# Mutating a nanobody against a Pseudomonas antitoxin

The target is an antitoxin Xre/MbcA/ParS toxin-binding domain-containing protein from Pseudomonas.

Target sequence: MLHDLVHEGLPFEYLDRIASLLQAQRVVITKAICIAPSTLARRAIAGRFNAVESDRLVALVAVFEEALSLFENDVAAATEWMSSPVRGLGSKCPLDMLGTRVETKAVFDFIGQLERGVLV

Starting nanobody, numbered sequentially along the chain: QVQLVESGGGSAQPGGSLRLSCAVSGSLFSNTAVGWFRQAPGKQRELVARIRIRTGTTNYADSVKGRFTISRDNGWNTVYLQSNSLKPEDSAVYYCNVKQTLRAIGLDVDYWGQGTQVTVSS

Predicted starting complex, target first:
Amino acid sequence: MLHDLVHEGLPFEYLDRIASLLQAQRVVITKAICIAPSTLARRAIAGRFNAVESDRLVALVAVFEEALSLFENDVAAATEWMSSPVRGLGSKCPLDMLGTRVETKAVFDFIGQLERGVLV
Amino acid sequence: QVQLVESGGGSAQPGGSLRLSCAVSGSLFSNTAVGWFRQAPGKQRELVARIRIRTGTTNYADSVKGRFTISRDNGWNTVYLQSNSLKPEDSAVYYCNVKQTLRAIGLDVDYWGQGTQVTVSS
């Protein structure tokens, strides 16, 4: 089964599932994936996100899972961290860094280093 | 977004060796497996070797055990497949794969390279 779900697009229902997962409003998720309200309305009708939006949703969930590990599965703490400026990320919020490949990589690398306790 | 570029394919004689490399761009979270699959003409793509980032645990297809070794550099920027004692039946397109598991939403996401041809003369 070599099916590329991200390329085909994640089902639109993942938006509210991810919002519930983070205990956050829908707008927190849609802002993080850089989707305009008019585009979001079109995706709701289509039933799926496009590939770029889907990749950003995957990255968002991956970042959240790593943040949960840092905060011992405290959802509220993890979500708050992701919504707050982080000095190690140039005082940007992790949720604001999912719009470009470079920024997304920076977030992933930073969390990975913190999780392992290694700065080398 | 993860991007994968394979290299190191080519021709070999039976009993020879090739070292395949996969350059990995992007960030790999701890709940990720990196592996090699291969596909010969008219056959299904099959797992050759896999390594998990968190544990270093490796898995090999029975057909390559003892002959092939998966490894990586310290930063997971490159993953290797050392392919020894090559046989004509090892001829295939070899694909690098990254599988990221998102347990919170029950989703596996696969990323694939474009593949590199390995041809072992008969």

Nothing here was tested at the bench: all structures and effects on binding are computed.

1. Do G26N, F29H and L107Y make the starting nanobody stickier to the target? No, far less sticky, by prediction. Originally, F29 in CDR1 rests on target A62 and F108, L107 in CDR3 rests on target L5, and G26 has no stable partner. Two hydrophobic contacts receive more polar side chains, which may hurt, but the mutant cannot be placed reliably enough to tell.

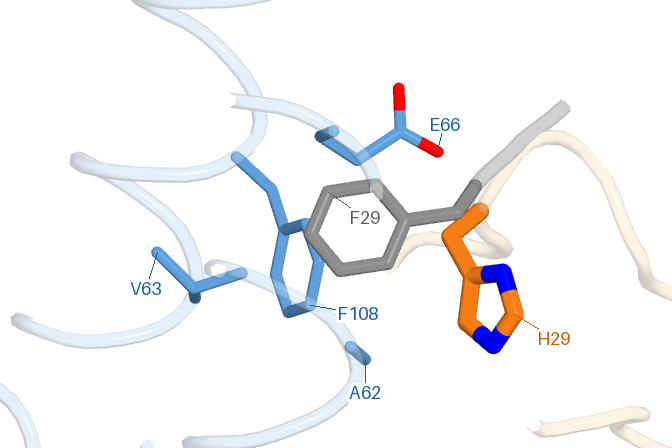
F29H near target A62, E66 and F108, with the old side chain gray, the new one orange and target residues blue. Each close-up shows one of several predicted models, with close polar atoms joined by dashes; the text counts only contacts that most of the models share.

2. What verdict would you give Q100M, R103S and A104L, all in CDR3? Neutral; predicted binding is flat, and the starting design remains the running best. Positions 103 and 104 still hydrogen-bond to target E65 through their backbones, which needs no particular side chain. L104 gives up alanine's contact with target L21 and reaches F64 and L68, while M100 loses a faint touch on target V58.

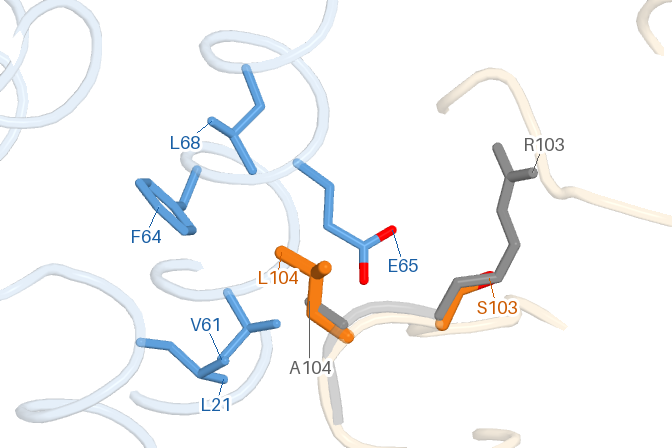
A104L and R103S beside target L21, F64, E65 and L68.

3. Do S27G, L28I and F29S in CDR1 tend to improve or spoil binding? They tend to improve it in the model, and this becomes the running best. G27 only grazes target K105, where serine packed, and I28 brushes target F108. S29 keeps the contact with target F108 and trades A62 for E66. Elsewhere, binder Q3 meets target R101, and binder N31 and N77 hydrogen-bond to target E65 and K105, respectively. Smaller side chains may let the loop settle better, though no single mutation can be credited.

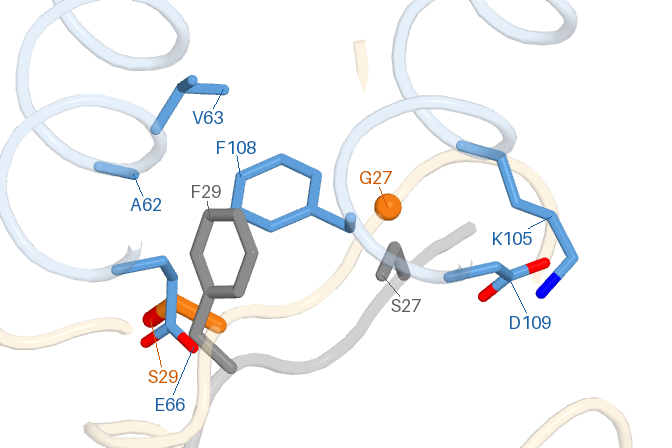
F29S and S27G near target A62, E66, K105 and F108.

4. Do T58I and A104L make the running best stickier? Yes, it is predicted to be stickier, and both are carried forward. L104 retains its contacts with target L21 and E65 and adds F64, a natural partner for leucine. Position 58, in CDR2, stays clear of the target, and binder W112 leaves target L2. The added packing may help, but A104L also appeared in the neutral design 2, so its value may depend on context.

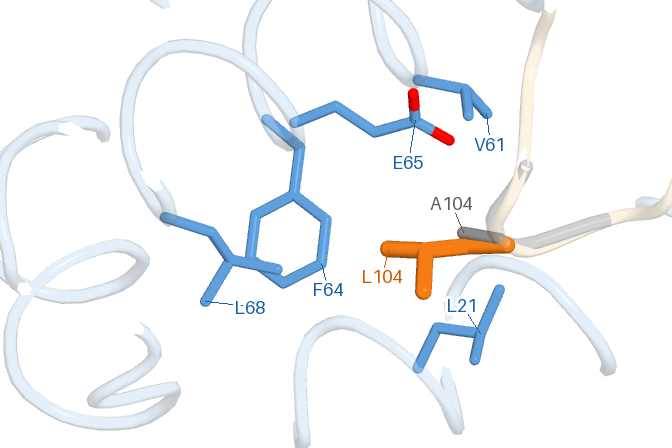
A104L beside target L21, F64 and E65.

5. What is your verdict on G27S, R52S and R54K? Unfavourable; predicted binding goes down. S27 leans on target F108, which glycine only grazed, while binder S29 loses target E66. In CDR2, position 52 has no lasting contact either way, and K54 drops arginine's light touches on target E66 and S69. A side chain at 27 may displace CDR1, though the CDR2 mutations could also contribute.

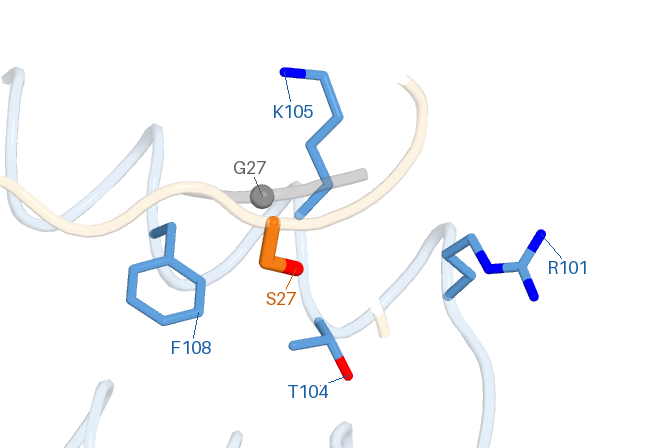
G27S near target T104, K105 and F108.

6. Would you expect G27Q and Y111N to improve or spoil binding? They are predicted to spoil it badly. Q27 packs against target T104 and F108, and binder W112 regains target L2. However, Y111 in CDR3 hydrogen-bonded to target D55, and the shorter asparagine makes no lasting contact. Losing that bond and crowding CDR1 are both plausible causes.

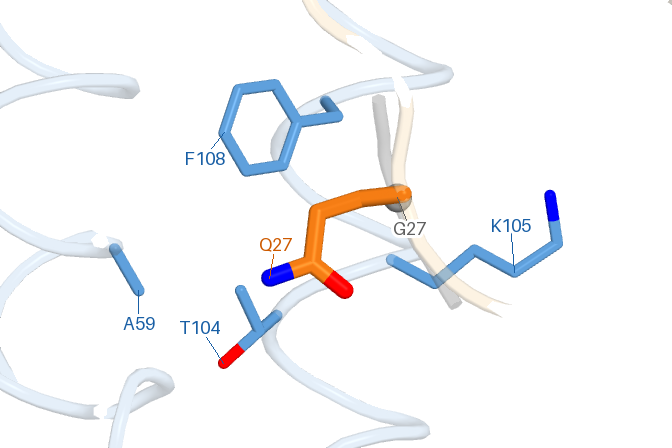
G27Q near target T104, K105 and F108.

7. Do G27A, I28V and S29R make this binder stickier? No, the model finds it far less sticky. R29 forms salt bridges with target E65 and E66, A27 presses on target K105 and F108, and V28 slips off F108. Meanwhile, binder S30 loses its backbone hydrogen bond to target E66, and binder N31 its bond to E65. Matching charges apparently cannot make up for a disturbed loop.

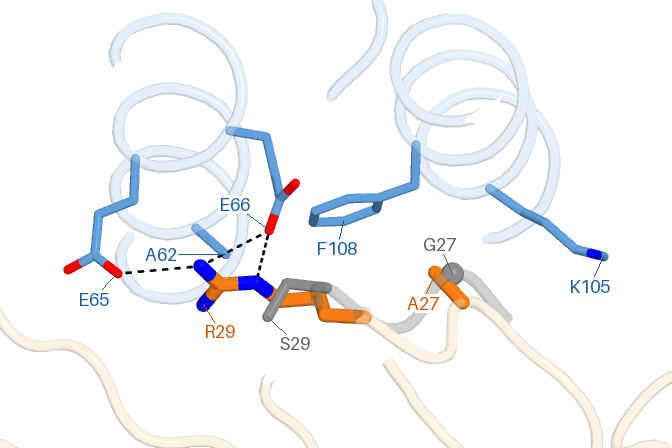
S29R and G27A near target E65, E66, K105 and F108.

8. What verdict would you give G27E and L102H? Strongly unfavourable; predicted binding falls steeply. L102 in CDR3 sat on target V58, V61 and A62, a hydrophobic helix face poorly suited to polar histidine. Glutamate also adds bulk and charge where glycine skimmed target K105 and F108. No dependable bound structure emerges, so either explanation is conjecture.

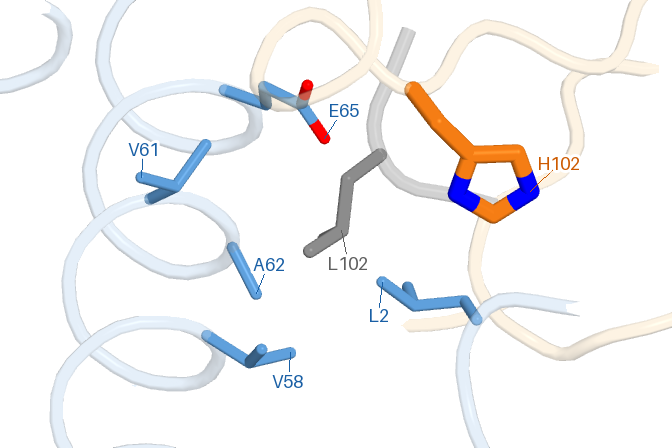
L102H beside target V58, V61 and A62.

9. Do R52S and Q100M tend to improve or spoil binding? They tend to improve predicted binding, and both join the running best. Position 52 remains away from the target. Q100 brushed target V58 and A62, whereas M100 brushes only A62. These contacts do not explain the gain, and each mutation appeared earlier in a design that did not advance.

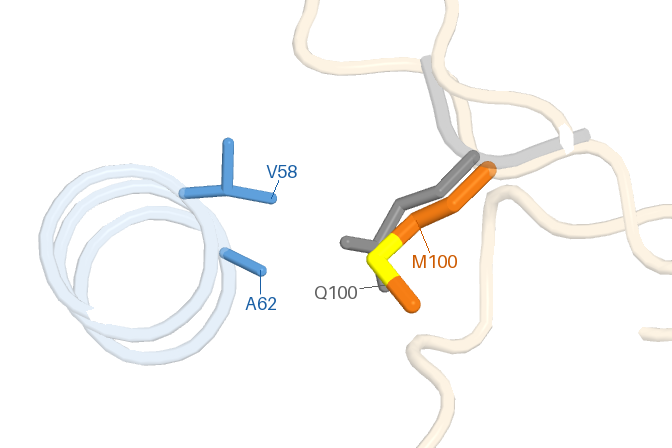
Q100M beside target V58 and A62.

10. Do L104H and I105W in CDR3 make the binder stickier? No, it is predicted to be much less sticky. H104 adds a hydrogen bond to target E65 and trades F64 for L21 and L68. W105 keeps isoleucine's partners, target Y14 and V61, and spreads onto L10, I18 and V58, while binder Q1 loses target A59. More contacts need not mean a better fit: tryptophan may be too large, or histidine too polar.

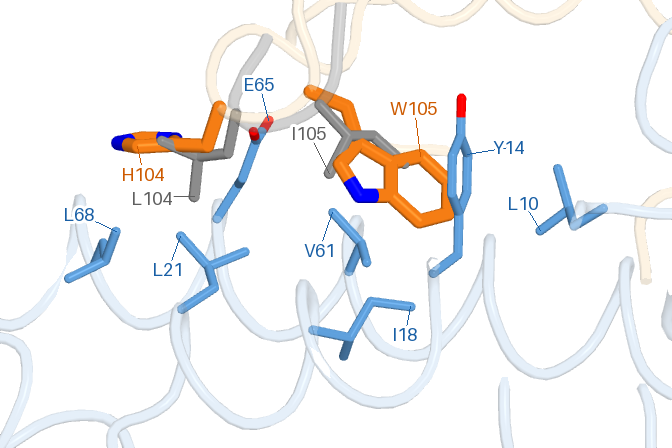
I105W and L104H among target L10, Y14, I18, L21, V61, E65 and L68.

11. How would you judge G26K in CDR1 with T101D in CDR3? Unfavourable; modelled binding goes down. Glycine lightly touched target R101 and K105, whereas K26 forms a salt bridge with target D55. Binder Y111 gains target V6, but binder Q1 loses target A59 and its hydrogen bonds to L98 and R101. D101, like threonine, grazes target E65, now bringing like charges together. These costs may outweigh the salt bridge.

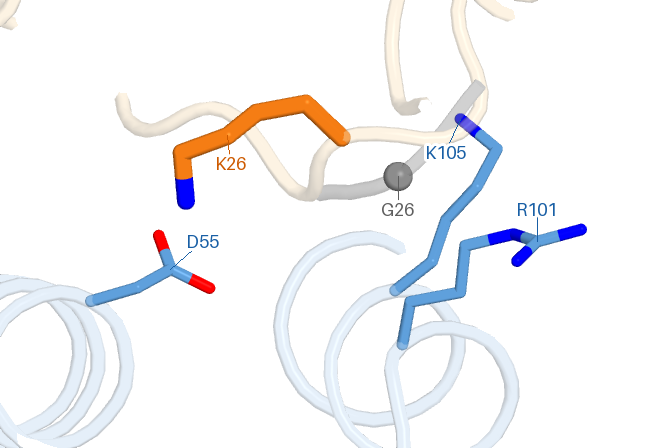
G26K near target D55, R101 and K105.

12. Are G27S and Y111F likely to improve or spoil binding? The prediction is that they spoil it severely. S27 hydrogen-bonds to the backbone of target K105 and rests on F108, but binder Q1 again loses target A59, L98 and its bond to R101. F111 lacks the hydroxyl that bonded to target D55. Gains by binder R45, L104 and I105 do not compensate. The hydroxyl probably matters, although G27S was also in the weaker design 5.

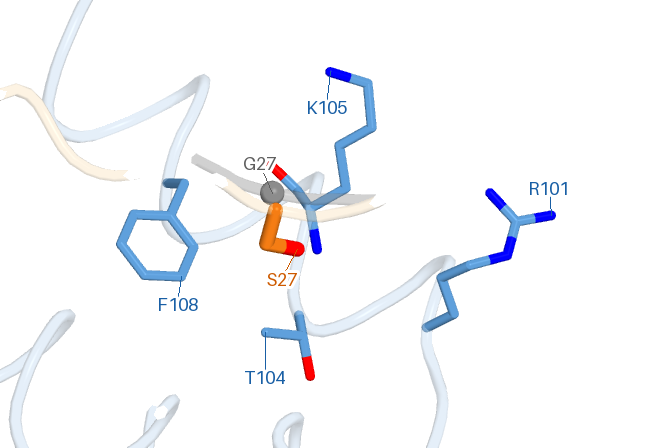
G27S near target R101, K105 and F108.

13. Do I28M, D108G and Y111L make this binder stickier? No, far less sticky, according to the model. M28 grazes target F108 as isoleucine did, and binder position 108 has no stable partner before or after. The clear loss is the hydrogen bond to target D55, which L111 cannot supply. This again points to the tyrosine, though glycine could also loosen CDR3.

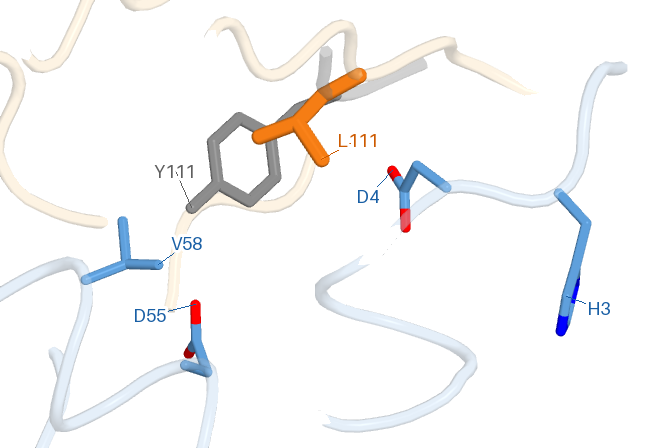
Y111L near target D55 and V58.

14. What verdict would you give G27A and S30Q in CDR1? Unfavourable; computed binding goes down. A27 packs on target T104, K105 and F108, more firmly than glycine, while binder Q1 loses target A59 and L98. Q30 keeps the backbone bond to target E66 but loses serine's side-chain bond. Even a methyl group at 27 may be too much, though the lost bond could also be responsible.

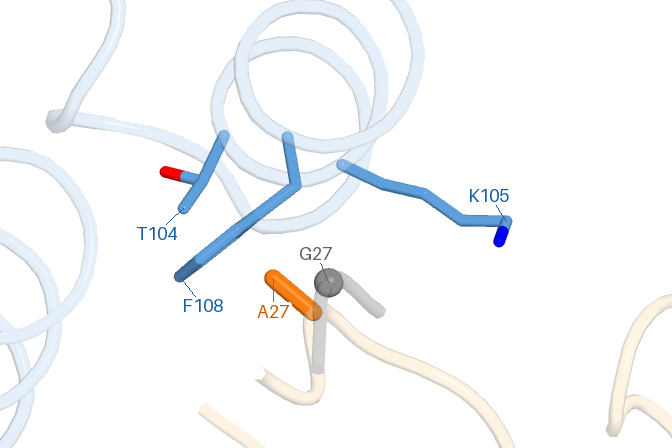
G27A beside target T104, K105 and F108.

15. Do L102I, L107F and D108I in CDR3 tend to improve or spoil binding? They tend to spoil it greatly in the model. I102 keeps leucine's partners, target V58, V61 and A62. F107 extends from target L5 onto V6, L10 and V58, binder L104 gains target V61, and I108 makes no lasting contact. The contacts offer no clear explanation, though design 1 also placed a ring at 107 and fared poorly.

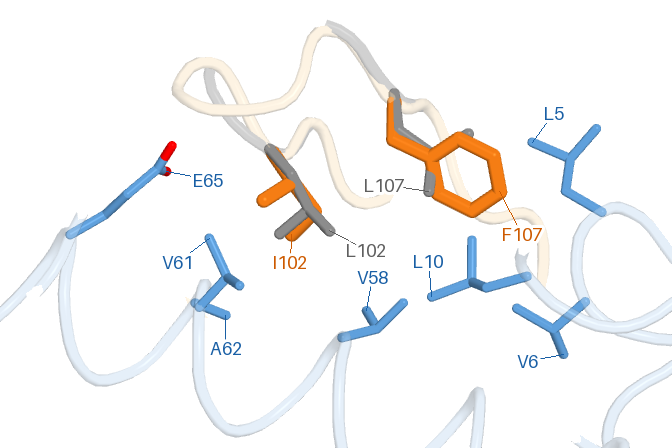
L102I and L107F among target L5, V6, L10, V58, V61 and A62.

The overall best is design 9, carrying S27G, L28I, F29S, R52S, T58I, Q100M and A104L. It has a confidently modelled interface and is predicted to bind far better than the start.

Final sequence: QVQLVESGGGSAQPGGSLRLSCAVSGGISSNTAVGWFRQAPGKQRELVARISIRTGTINYADSVKGRFTISRDNGWNTVYLQSNSLKPEDSAVYYCNVKMTLRLIGLDVDYWGQGTQVTVSS

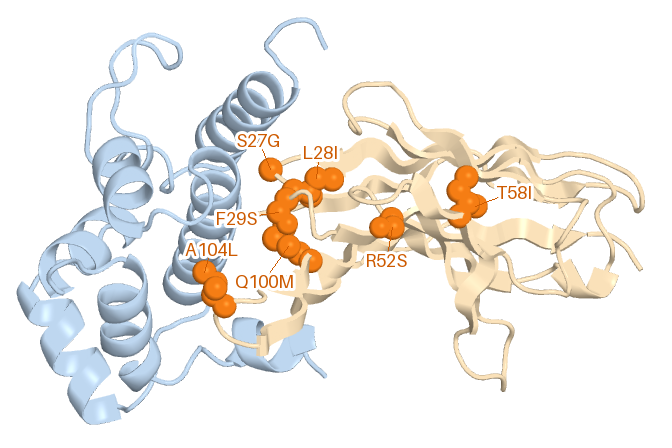
The final complex, with the target pale blue, the binder pale orange and side chains that differ from the start as orange spheres.

What does this target want? The predictions favor medium-sized aliphatic side chains along CDR3: L102 on target V58, V61 and A62, L104 on target F64, I105 on target Y14 and V61, L107 on target L5, and V109 on target V6 and V58. Around these lie hydrogen bonds, from the backbones of binder 103 and 104 to target E65, binder Y111 to target D55, and binder S30 to target E66. The framework contributes too, with Q1 bonding to target D55, L98, R101 and T104, Q3 to target R101, and N77 to target K105. In CDR1, the predictions favor glycine at 26 and 27 and a small serine at 29.

They argue against adding a side chain at 27, replacing Y111, putting rings at 102, 104, 105 or 107, and gaining salt bridges at the expense of existing hydrogen bonds. Because every design combines mutations, these are trends rather than effects established for single residues.